Substitutions in a nanobody against a DUF1902 protein

The target was a DUF1902 domain-containing protein from Promicromonospora, possibly a single domain of it.

Target sequence: MTTYAVIAYQSEQRWTLHAVGVPGAIARAALLDDAESALRELLSRLTAEDADTIAIDLAPMPGPWGFD

Starting nanobody: EVQLVESGGGLVQPGGSLTLSCAASGFTSSIIVTAWYRQAPGKKRELVAGIFDDGDIFYMDSVKGRFTISRDNAKNSVYLQMNSLRAEDTAVYYCAALADVSNLRKLYWGQGTLVTVSS

The target's site included strands bearing I7, Y9, H18, I26 and the acidic D57, and a largely nonpolar loop from M61 to F67. Numbering is sequential along each chain, not by antibody convention, and residues below are the nanobody's unless assigned to the target. All structures and binding effects here were computed, and only experiments could confirm them.

The first step made F52L/L98F/R105T in the binding loops CDR2 and CDR3. The starting design had no reliable placement on the target, so the old residues' contacts were unknown. Predicted affinity was about unchanged, and the placement stayed uncertain.

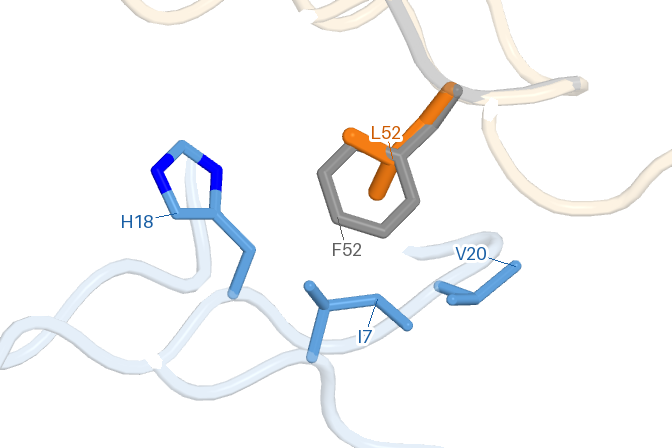
F52L near target I7, H18 and V20, with the old binder laid onto the new pose (old side chain gray, new orange, target blue). Dashes in these pictures mark polar contacts in a single prediction; a bond that most other predictions lack is treated as absent in the text.

Step two tried F52W/F58L/Y59N, all in CDR2, on the starting design. It came out behind in the prediction, with no trustworthy pose to explain why.

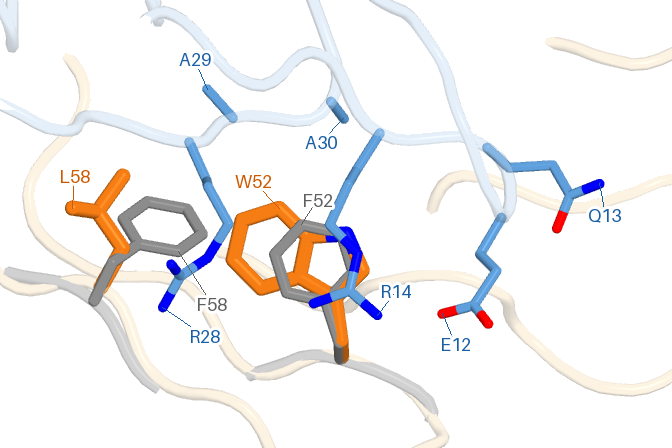
F52W/F58L near target E12, R14 and R28, with the old binder laid onto the new pose.

Step three made Y59P alone. It scored about level with the start, which remained the current lead, and its pose was also unsettled.

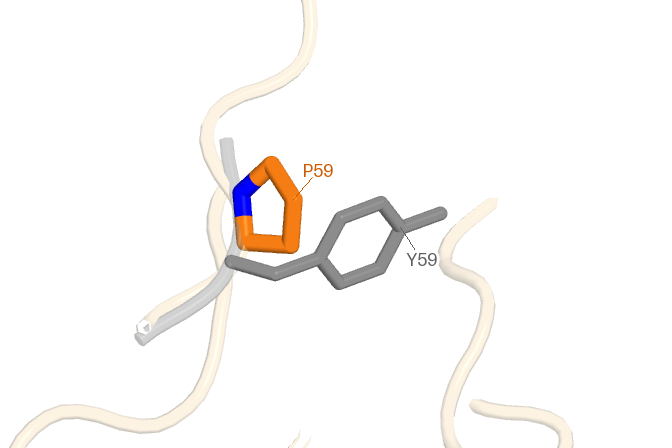
Y59P, with the old binder laid onto the new pose and no target residue close enough to draw.

Step four, D56Y/D100N, replaced aspartates in CDR2 and CDR3. This was a predicted gain and became the current lead. In the now credible pose, Y56 lay against target H18 and I26, while N100 made no steady contact. An aromatic ring probably suited that patch better than a carboxylate, though neither substitution was tested alone.

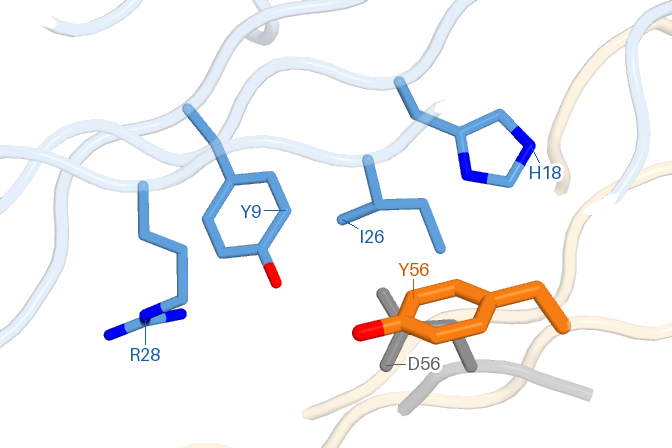
D56Y with target Y9, H18, I26 and R28.

Step five made L98I in CDR3, where the leucine touched target I7. The variant scored far above the current lead and replaced it. I98 still touched target I7, while framework L47 and CDR2's F58 gained contact with target M61. Isoleucine branches closer to the backbone, and that difference may have let the surrounding surface seat better.

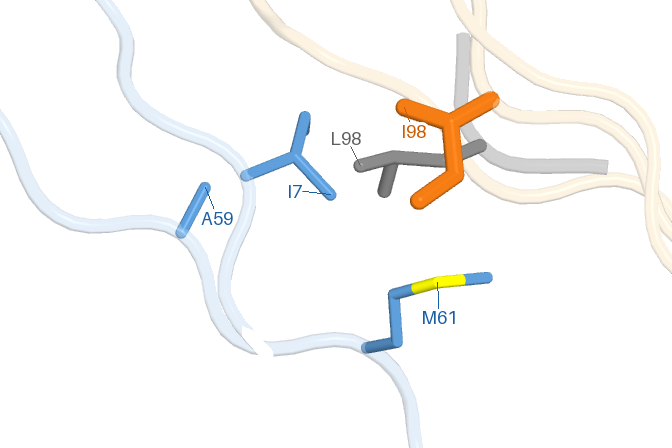
L98I with target I7, A59 and M61.

Step six was I32V/V33A/F58M. In CDR1, I32 had touched target I7 and V20, and V33 target M61, while F58 had rested on target Y9 and M61. Predicted affinity was much lower. No dependable pose remained, perhaps because the changes together removed too much nonpolar surface.

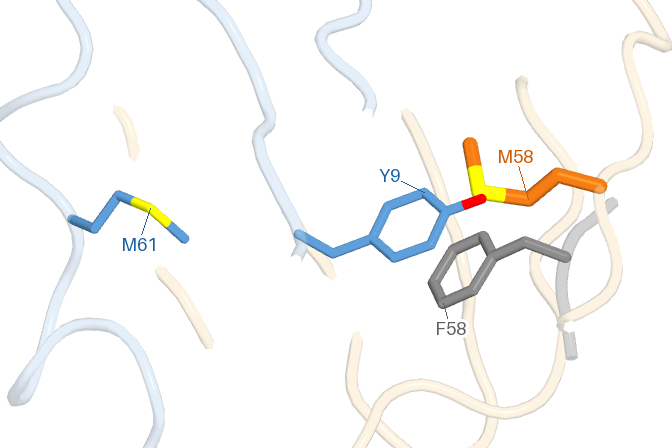
F58M with target Y9 and M61.

In step seven, F58V changed only the ring lying on target Y9 and M61. The result was a large predicted loss and an uncertain pose. Valine is also hydrophobic, but was probably too short to span those residues.

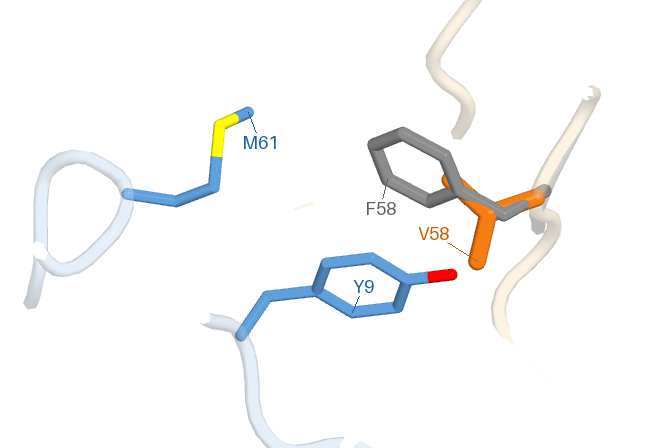
F58V with target Y9 and M61.

Step eight, I32M/D54I/F58W, altered the nonpolar contacts of I32 and F58 along with CDR2's D54, which hydrogen-bonded to target H18. It came out far behind in the prediction and could not be placed reliably. Isoleucine's side chain cannot make that bond and tryptophan may have been too bulky, but the causes were not separable.

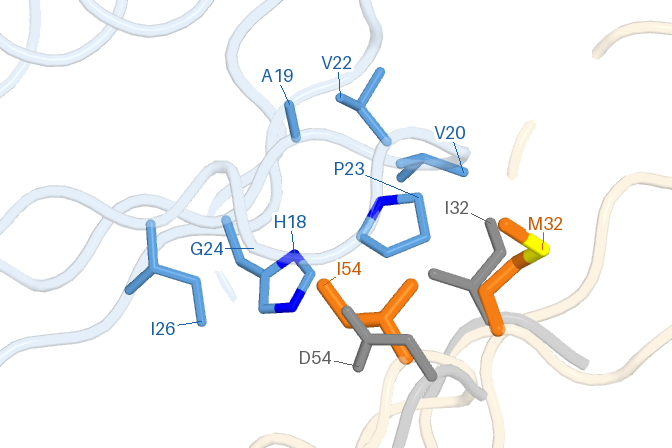
D54I/I32M near target H18, V20 and I26, with the variant laid onto the earlier pose.

Step nine, I32M/D54F/L107G, revisited I32 and D54 and removed a CDR3 side chain that touched target P62. It scored far below the current lead, without a clear pose. This loss and the previous one could reflect the missing aspartate, but both variants also carried I32M.

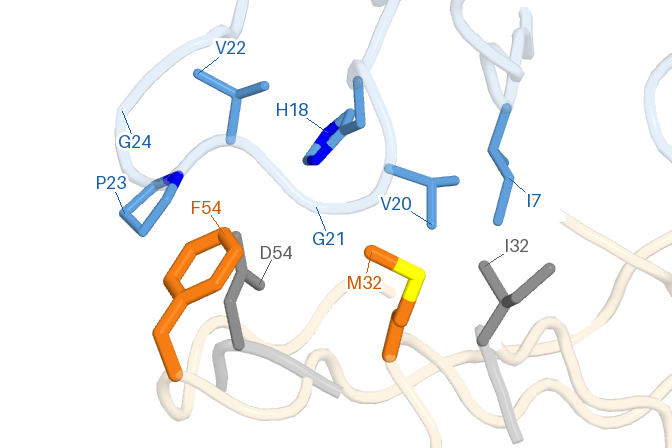
D54F/I32M with target I7, H18, V20 and G21.

Step ten made I32L/R105H. I32 lay against target I7 and V20, while R105 in CDR3 formed a salt bridge with target D57 and touched target A5 and A59. A large predicted loss followed. L32 kept target I7 but lost target V20, and H105 offered target D57 a hydrogen bond in place of the salt bridge. Despite some new packing elsewhere, the bridge from K64 to target E12 also went. Weaker charge pairing plausibly contributed, since histidine is usually neutral.

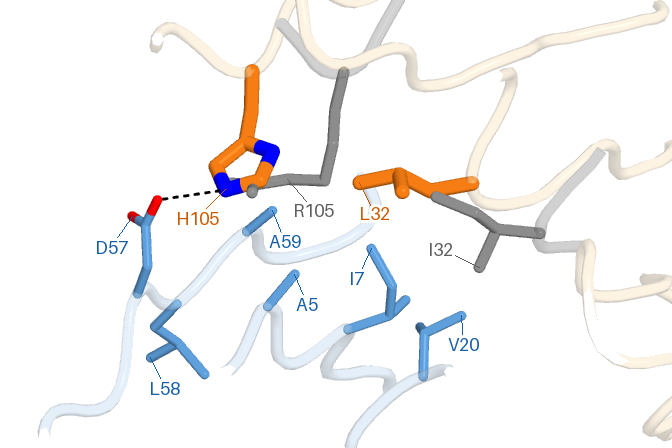
R105H/I32L with target I7, V20, D57 and A59.

Step eleven, F52Q, put an amide in place of a ring that contacted target I7, Y9 and H18. Predicted affinity was far lower and the pose became unreliable, suggesting that glutamine could not replace the ring's packing in this arrangement.

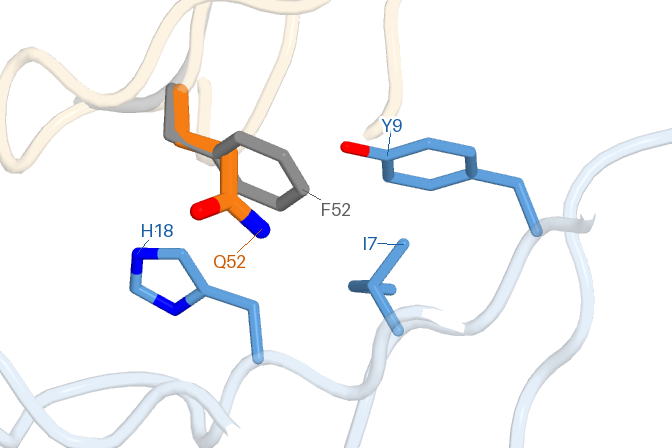
F52Q near target I7, Y9 and H18, with the variant laid onto the earlier pose.

Step twelve offered the same target residues a smaller, more polar ring through F52H. It scored far below the current lead and had no convincing pose. Aromatic character alone was apparently insufficient.

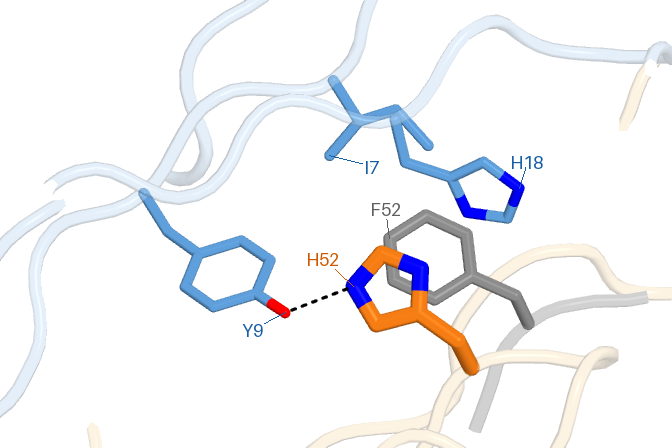
F52H with target I7, Y9 and H18.

Step thirteen made Y56L, where tyrosine lay on target H18 and I26. The predicted loss was large. Leucine reached both residues, and Y37 picked up target M61, but F58 lost target M61 and R105 lost target A5. The broad tyrosine ring may have helped position the wider interface.

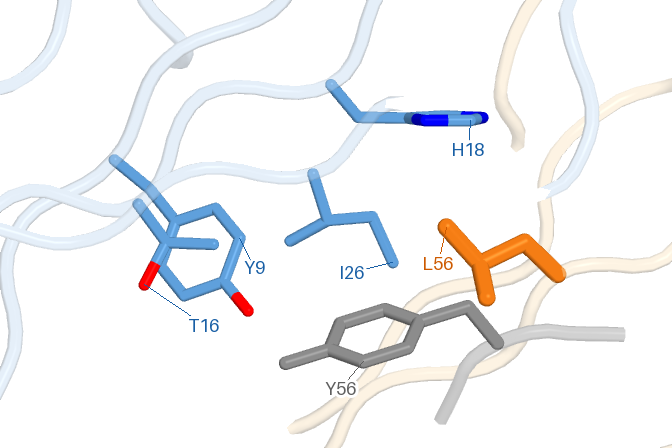
Y56L with target Y9, T16, H18 and I26.

Step fourteen was F52S/K106F/L107H. F52 had contacted target I7, Y9 and H18, L107 had touched target P62, and neighboring K106 had no steady partner. The variant came out ahead in the prediction and became the current lead. S52 only grazed the target, F106 found no steady partner, and H107 stayed on target P62.

The pose had shifted, bringing V33 onto target I7, and framework Y37 and K44 onto target W65 and P64, respectively. In exchange, I32 lost target V20, I98 lost target I7, and K64 lost its bridge to target E12. Serine, smaller than glutamine or histidine, may have made room for this shift, but no variant isolated its effect.

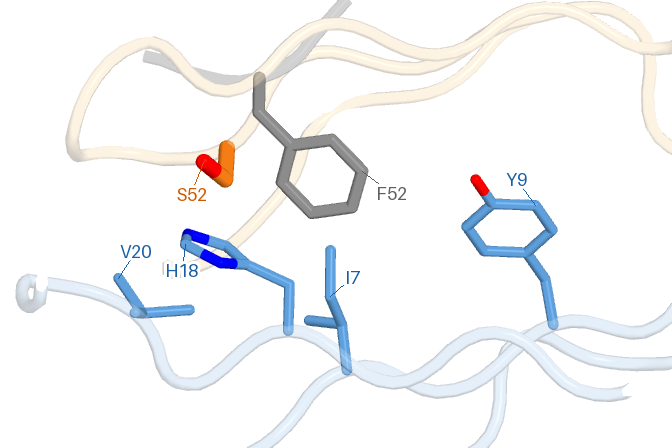
F52S with target I7, Y9, H18 and V20.

Step fifteen made V33L/S52F/H107D, restoring the ring at the lightly engaged S52 while changing V33, on target I7 and M61, and H107, on target P62. Predicted affinity was much lower. F52 regained target I7 and H18, but L33 lost target I7 and D107 had no steady contact. The pose moved again, taking Y37 off the target loop and breaking a backbone hydrogen bond between R45 and target W65. These losses probably outweighed the contacts gained elsewhere.

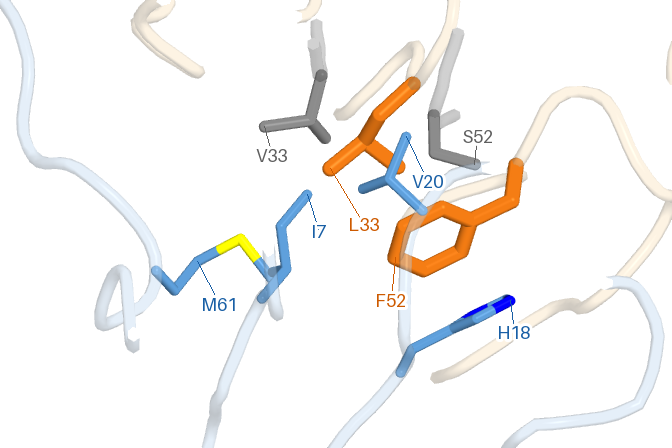
S52F/V33L with target I7, H18, V20 and M61.

Step sixteen tried F58Y/R105K. F58 now touched target I7, Y9 and M61, and R105 paired with target D57, lay on target A59 and hydrogen-bonded to the backbone of target L58. The variant came out far behind in the prediction. Y58 kept only target Y9, and K105 retained the salt bridge but not the backbone bond. Y56 gained a hydrogen bond to target R28, but Y37 and R45 lost target W65. The added hydroxyl, the loss of arginine's forked hydrogen-bonding group, or both may have disturbed the fit.

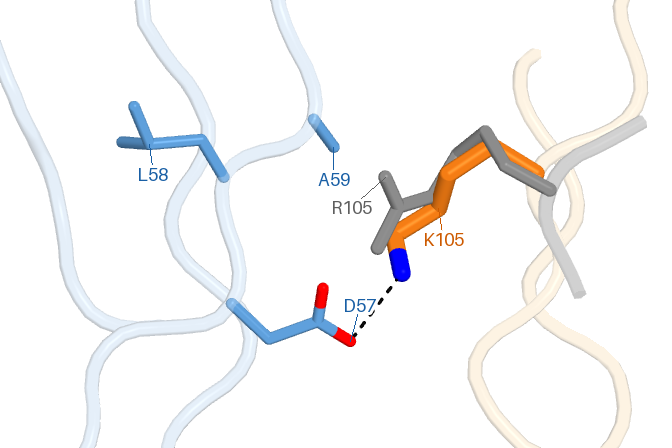
R105K with target D57, L58 and A59.

Step seventeen retested F58V, this time with the ring on target I7 as well as target Y9 and M61. It scored far below the current lead, with no secure placement. The shifted interface apparently still depended on phenylalanine's reach.

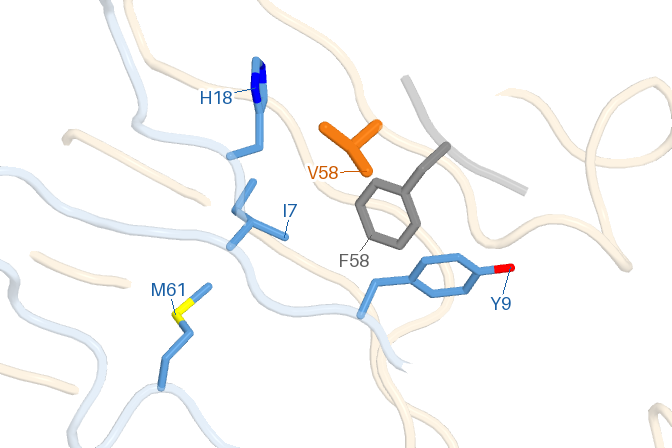
F58V with target I7, Y9, H18 and M61.

Step eighteen made Y56W/F58R/N100Q. Beside F58's patch, Y56 touched target I7, H18 and I26 and hydrogen-bonded to target Y9, while N100 merely brushed target D57. This was a large predicted loss, and the pose was unresolved. Putting charge on a nonpolar patch and losing the tyrosine hydroxyl were both plausible causes.

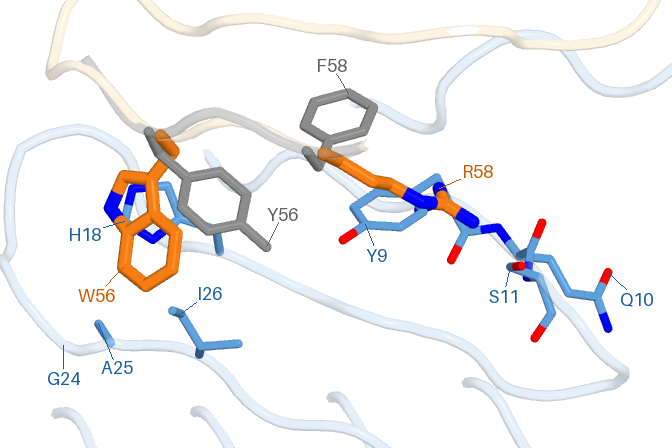
Y56W/F58R near target Y9, H18 and I26, with the variant laid onto the earlier pose.

The best design overall came from step fourteen and carried F52S/D56Y/L98I/D100N/K106F/L107H. It scored far above the start and had a confidently modelled interface.

Final nanobody: EVQLVESGGGLVQPGGSLTLSCAASGFTSSIIVTAWYRQAPGKKRELVAGISDDGYIFYMDSVKGRFTISRDNAKNSVYLQMNSLRAEDTAVYYCAAIANVSNLRFHYWGQGTLVTVSS

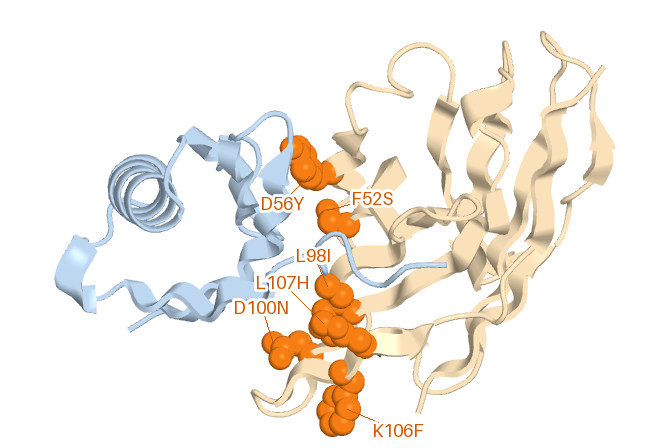
The final complex, with the target pale blue, the binder pale orange and side chains that differ from the start as orange spheres.

The predictions favored a binder that covered target I7, Y9, H18 and M61 with closely fitted aromatic and aliphatic side chains. The clearest evidence was for tyrosine over leucine at 56, phenylalanine over valine at 58 and isoleucine over leucine at 98. Combined substitutions gave less direct support for keeping I32 and V33, D54 for its hydrogen bond to target H18, and R105 for both target D57 and the adjacent backbone. Framework Y37, K44, R45, L47 and W109, with H107, held the target loop in the model, though those framework positions were never varied.

The predictions disfavored removing the rings at 56 and 58, and even the conservative pair F58Y/R105K. Position 52 appeared to depend on context: medium-sized polar replacements for phenylalanine fared badly, while serine was favored in combination with F106 and H107, in a pose that brought more framework against the target loop.